User: What surface does this binder cover on its target, a PCRF domain-containing protein from an Acidobacteriota bacterium?

Target: MATKTAPTLETVERLFDEIDEWYSRVHKIRQKLARLKRGSEAYLDVLPDLWVEADVLKRKVEVAADALNEFEEALPDGD

Starting binder: SEEVLRQIEEAAEAGDARRVLEILRENGLEEPVAELFRGAYAGNPRAQRFLSALLAGELSEELANSEEARRFRNAAVKYVRSNLEADRR

The predicted pose of the binder on its target:
């Protein structure tokens, strides 16, 4: 069922800014893991951080992509 | 779900993996947290054995005090905290 109200451009831009921010969180964890010996206690303690943040990022990308599609579909025909 | 985070943090600080699981179950979060733990530690048979025993309600005192139990408690807290932060953004 189609939504009643398409997202604004401002909303789409905000959602993509959230992707950028959450990507930064994932990237920092990847850097932390890269400095740890694989299989060490420290490495094992950090692994779930990556899983959690990657899962959140995935959902943010899905939400942003859907919003972008709805925004595009609501655009008027070219003048 | 600040309340859920507070409850889980309290249970995790007490070292009570069973209580953490109970709170997750009550809030519909068991499956995603179990999947997180199962995936993150896929190559770790001790972690998988811990998870199986916990979910089956057959957690020995030894397993309840294990490093795997600590990691489970930490994973649950991280899951709830990060999702709360993501929702408030």
């Amino acid at each position: 069922m189609a939504t009643k109200t398409a997202p604004t451009l401002e909303t789409v831009e905000r959602l993509f800014d959230e992707i950028d921010e959450w990507y930064s969180r994932v990237h920092k964890i990847r850097q932390k893991l890269a400095r740890l010996k694989r299989g060490s206690e420290a490495y094992l303690d950090v692994l779930p951080d990556l899983w959690v943040e990657a899962d959140v990022l995935k959902r943010k990308v899905e939400v942003a992509a859907d919003a972008l599609n709805e925004f595009e579909e609501a655009l008027p025909d070219g003048d | 779900s600040e309340e859920v985070l507070r409850q889980i943090e309290e249970a995790a600080e007490a070292g009570d993996a069973r209580r953490v699981l109970e709170i997750l179950r009550e809030n519909g979060l068991e499956e995603p947290v179990a999947e997180l733990f199962r995936g993150a530690y896929a190559g770790n048979p001790r972690a998988q054995r811990f998870l199986s025993a916990l979910l089956a309600g057959e957690l020995s005192e030894e397993l309840a005090n294990s490093e795997e139990a600590r990691r489970f408690r930490n994973a649950a807290v991280k899951y709830v905290r990060s999702n709360l932060e993501a929702d408030r953004r």

Reply: It covers a helical face where the target's L44, L47, P48, W51 and V52 form a nonpolar patch, bordered by acidic E41, D45, D49 and E53. Farther along lie E18, E21, W22, R25 and R59. The minibinder's helices 3 and 6 supply most contacts. Every structure and binding outcome here is computed rather than measured.

User: Is the binder's Y41G+A86K mutant a weaker or stronger partner?

Reply: Far weaker, the predictions say. Binder Y41 lies against target L44, L47 and P48 and hydrogen-bonds to L44's backbone, while binder A86 meets target W22. The mutant has no reliable pose. Losing the ring or crowding W22 could be responsible.

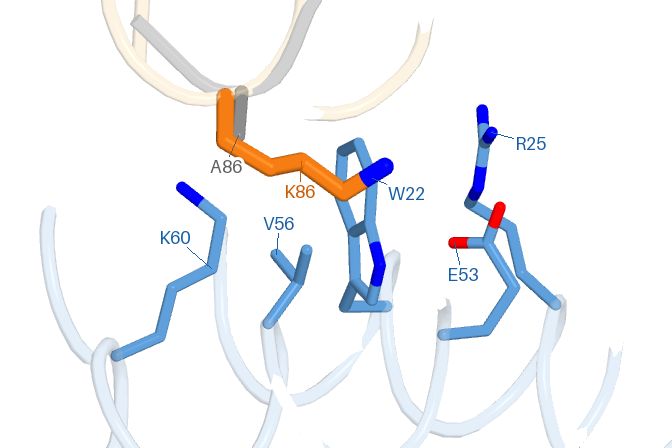
A86K laid onto the earlier pose near target W22 and K60, with the old side chain gray, the new orange and target residues blue. Only one of the repeated predictions is pictured each time, with dashes for its possible hydrogen bonds; only those that persist from model to model count as bonds in the text.

User: If we make K78A+R89Q, do we lose affinity?

Reply: No, we gain predicted affinity, and this becomes the running best. Alanine at 78 gives up a salt bridge to target E53 and only grazes D49 and V52, but removes a positive charge near target R25. Binder Q89 trades arginine's salt bridge with target E21 for hydrogen bonds to E21 and K60, adding contact with W22. Either edit could help.

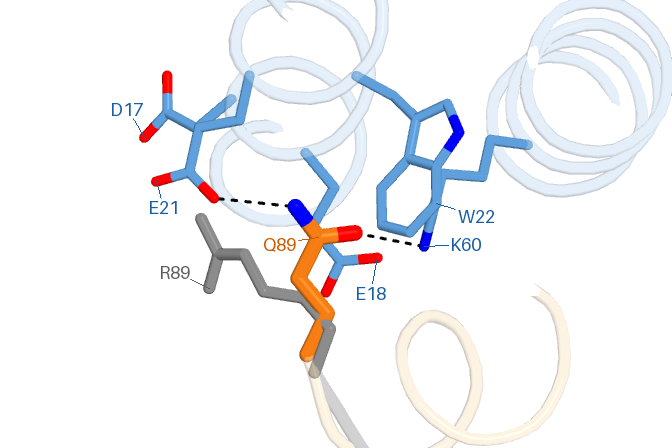
R89Q beside target E18, E21, W22 and K60.

User: Does S82K+Q89D weaken or strengthen the association?

Reply: It greatly weakens the modelled association, leaving no dependable pose. Binder S82 hydrogen-bonds to target E53, where lysine may be too long. Aspartate at 89 would bring negative charge toward target E18 and E21.

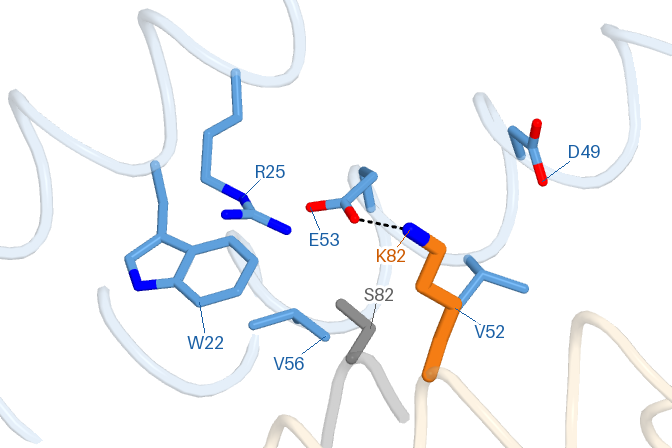
S82K near target R25, E53 and V56.

User: Suppose A40W+E85Q were present. Would the binder be poorer?

Reply: Yes, far poorer in the prediction, with its placement uncertain. Binder A40 nestles against target P48 and W51, perhaps leaving no room for tryptophan. Glutamine at 85 lacks the charge for glutamate's salt bridge with target R25.

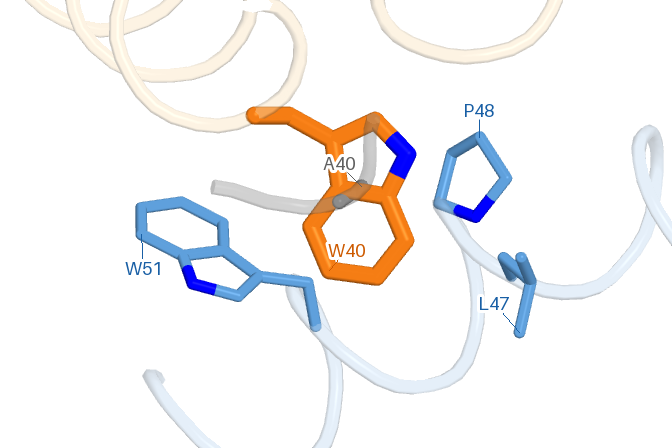
A40W beside target L47, P48 and W51.

User: Does L36A+R71D make a better binder?

Reply: No, a much worse one is predicted, without a trustworthy pose. Alanine shortens binder L36, which reaches target W51 and D55. Binder R71 forms salt bridges with target E41 and D45, which would probably repel aspartate.

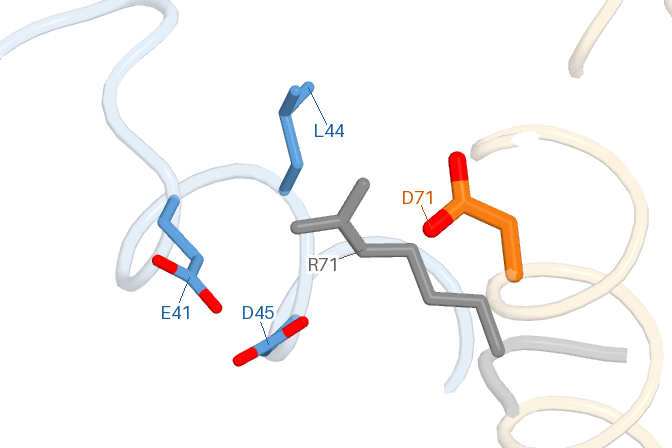
R71D near target E41, L44 and D45.

User: Is L36M+N44L a weaker or stronger partner?

Reply: Stronger, by prediction, making it the running best. Binder M36 keeps target W51 and exchanges D55 for nonpolar P48 and V52. In a binder loop, leucine at 44 settles against the target's own L44, which asparagine only brushes. Binder S82 also gains contact with target V52. Better nonpolar coverage plausibly explains the gain, though neither edit is isolated.

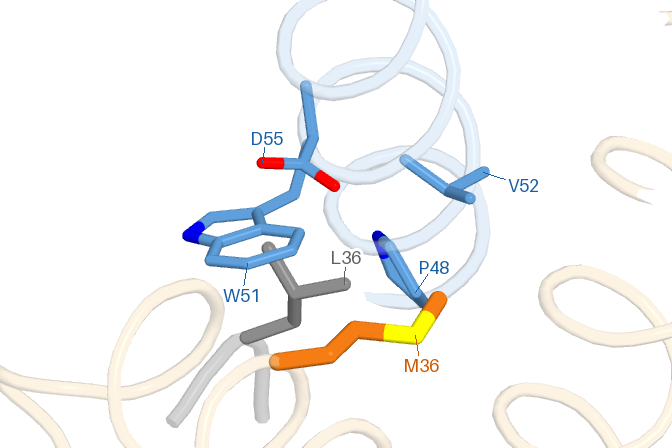
L36M among target P48, W51, V52 and D55.

User: If we make R49E+A78Y, do we lose affinity?

Reply: Yes, predicted affinity falls sharply, and no convincing pose emerges. Binder R49, in helix 4, has no lasting target contact, while tyrosine adds bulk where binder A78 skims target D49 and V52. These contacts don't explain the loss.

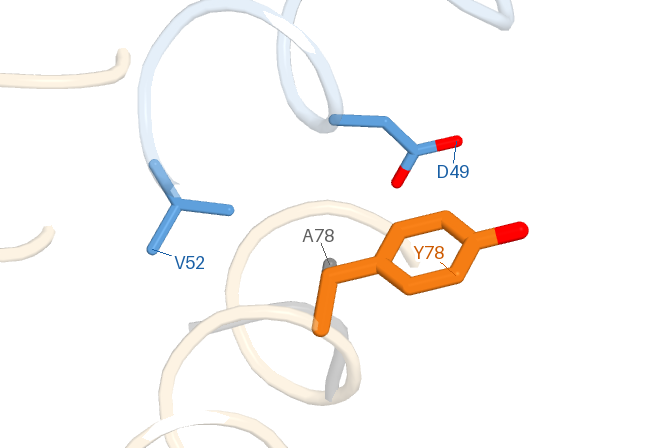
A78Y laid onto the earlier pose near target D49 and V52.

User: Does E85A+A86V weaken or strengthen the association?

Reply: It weakens it greatly in the model. Binder position 85 loses its salt bridge to target R25 and merely grazes W22. Valine at 86 contacts target V56 instead of W22. Both edits may loosen this end of helix 6.

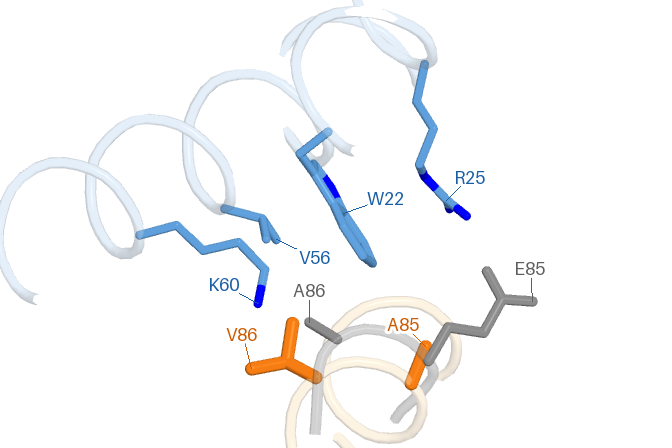
A86V+E85A near target W22, R25, V56 and K60.

User: Suppose Y41R+A78L were present. Would the binder be poorer?

Reply: Yes, a far poorer one is expected, and its pose is unresolved. Arginine replaces the binder's ring on target L44, L47 and P48, a patch likely unsuited to charge. Leucine's effect at 78, beside target D49 and V52, cannot be separated out.

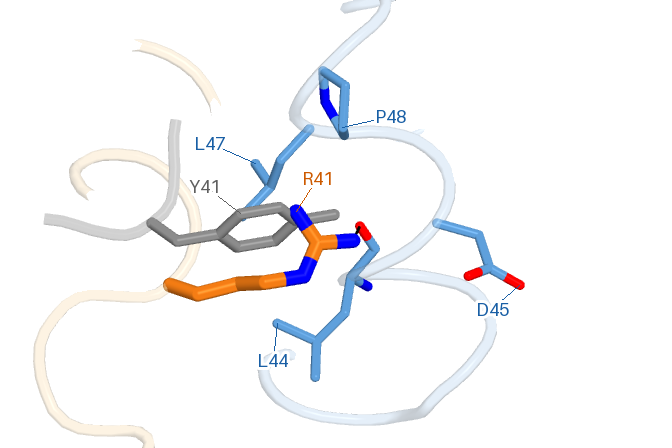
Y41R near target L44, D45, L47 and P48.

User: Does A76V+A78Y make a better binder?

Reply: Yes, it is predicted to, and it becomes the running best. Binder Y78 spreads over target D49, V52 and E53 and hydrogen-bonds to E53. Binder position 76 makes no consistent target contact before or after. Binder M36, A40 and S82 lose contact with target P48, L47 and V52, respectively. Tyrosine evidently can fit, so R49E may explain the earlier loss, unless V76 helps indirectly.

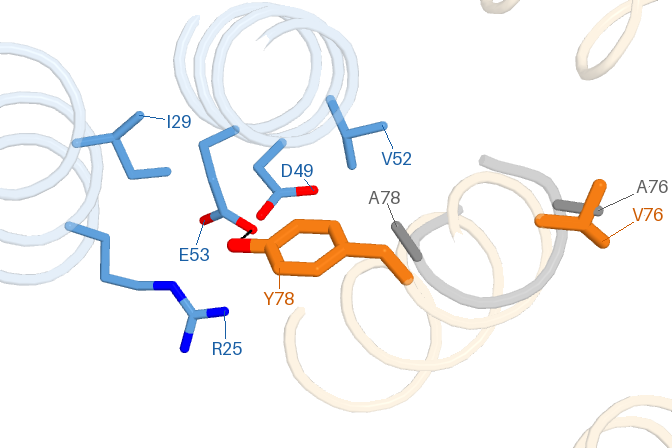
A78Y+A76V with target D49, V52 and E53.

User: Is M36I+R70E a weaker or stronger partner?

Reply: Weaker, according to the prediction. Binder I36 keeps target V52 but loses W51, and glutamate at 70 forfeits arginine's salt bridge to target D45. Binder Y41 also loses target L47, and binder R71 its bridge to target E41, suggesting that the disturbance spreads.

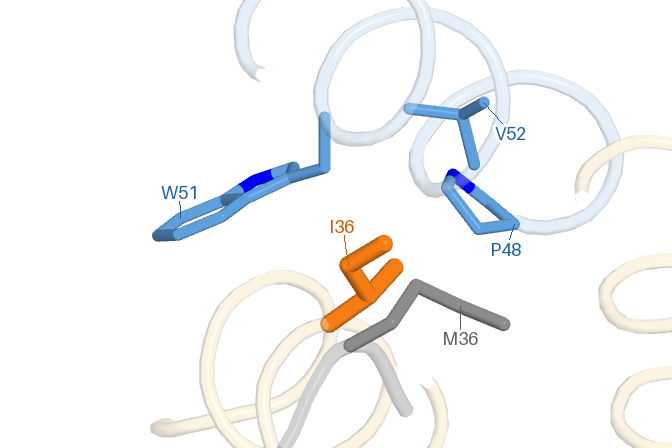
M36I beside target P48, W51 and V52.

User: If we make A75E+E85D, do we lose affinity?

Reply: Yes, computed affinity falls steeply, with no credible pose. Binder A75 rests against target P48, so glutamate would put charge against a nonpolar ring. Aspartate at 85 keeps its charge but may fall short of target R25.

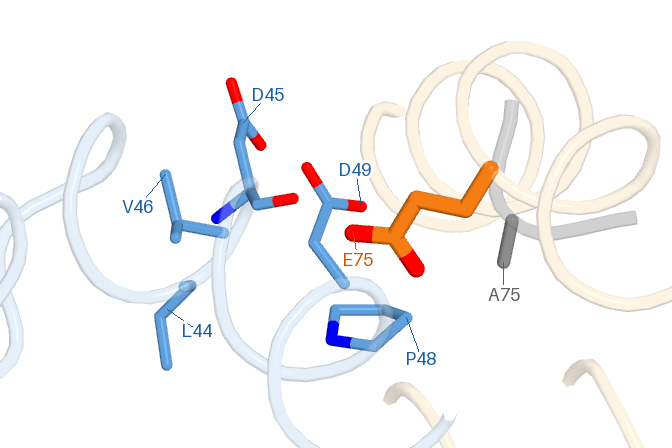
A75E laid onto the earlier pose near target D45, P48 and D49.

User: Does R71F+Q89R weaken or strengthen the association?

Reply: It substantially weakens the predicted association. Binder F71 touches target L44 and D45 but loses the salt bridges to E41 and D45, although binder R70 picks up target E41. Arginine at 89 regains its bridge to target E21 while surrendering glutamine's contacts with E18, W22 and K60. The new bridges apparently don't compensate.

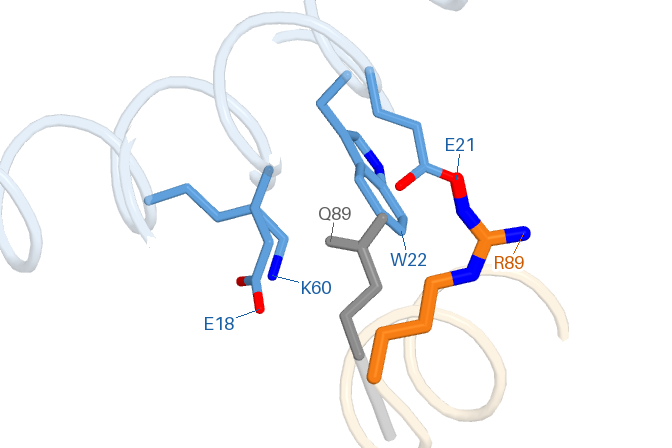
Q89R beside target E18, E21, W22 and K60.

User: Suppose R71N+Y79V were present. Would the binder be poorer?

Reply: Yes, much poorer as modelled, with no secure pose. Neutral asparagine cannot reproduce binder R71's bridges to target E41 and D45. Valine may also leave a gap where binder Y79 meets target V52.

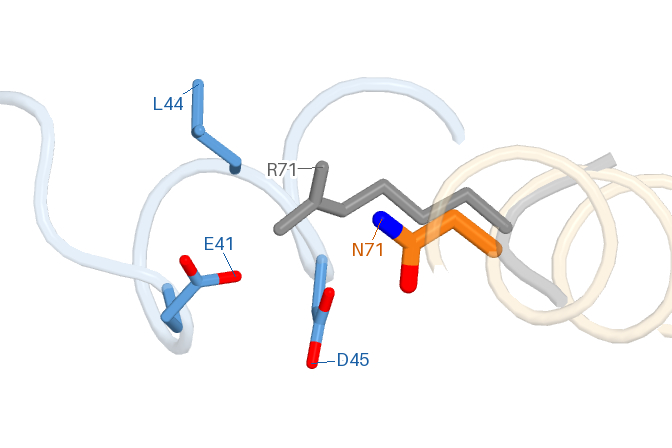
R71N laid onto the earlier pose near target E41, L44 and D45.

User: Does G39M+N83W make a better binder?

Reply: No, predicted binding is about the same, so the running best stands. Binder M39 leans on target W51, which glycine hardly reaches. Binder W83 covers target D55, V56 and R59 but loses asparagine's hydrogen bond to R59. The gains and loss may cancel.

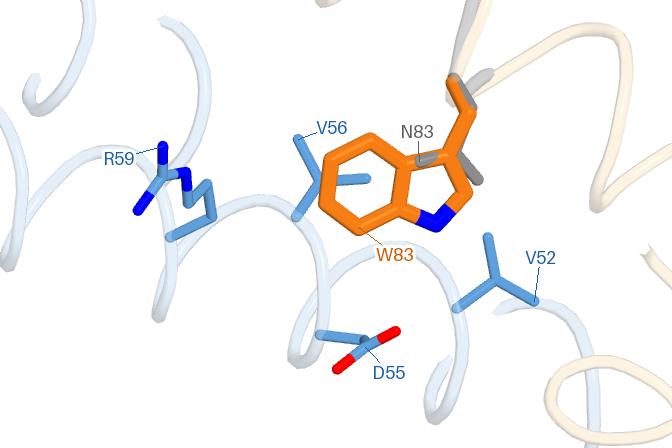
N83W near target D55, V56 and R59.

User: On the current running best, is A40W+E85Q a weaker or stronger partner?

Reply: Far weaker again, the prediction says, with no settled pose. Binder A40 still adjoins target P48 and W51, and binder E85 still pairs with target R25, so crowding and lost charge remain plausible causes.

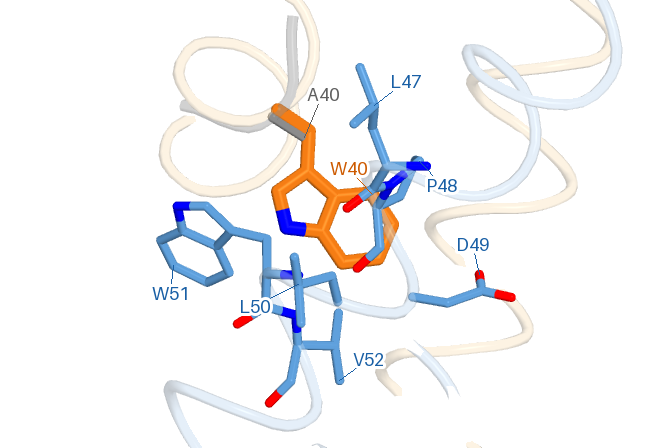
A40W laid onto the earlier pose near target L47, P48 and W51.

User: Which design is best overall?

Reply: The one carrying L36M+N44L+A76V+K78Y+R89Q. It is predicted to bind far better than the start, with a confidently modelled interface.

Final binder: SEEVLRQIEEAAEAGDARRVLEILRENGLEEPVAEMFRGAYAGLPRAQRFLSALLAGELSEELANSEEARRFRNAVVYYVRSNLEADRQ

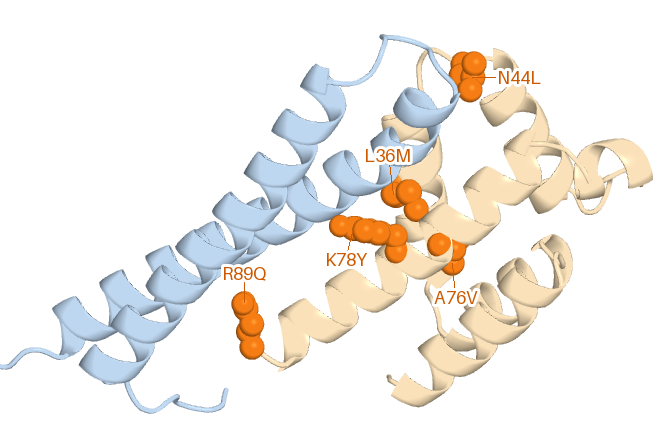
The final complex, target pale blue and binder pale orange, with side chains that differ from the start as orange spheres.

User: What does this target want from a binder?

Reply: The predictions favor close coverage of the target's nonpolar patch, using binder M36, Y41 and Y79, with small alanines at 40 and 75. Binder Y78 covers target V52 and, like S82, hydrogen-bonds to target E53.

Around that patch, they favor complementary charge: binder R70 and R71 facing the target's acidic E41 and D45, and binder E85 facing target R25. Near target W22 and K60, they favor a small A86 and neutral Q89.

They disfavor bulk at binder position 40, losing the ring at 41, charge at 75, and removing or reversing those edge charges. Because the edits come in pairs, each single-position preference remains an inference.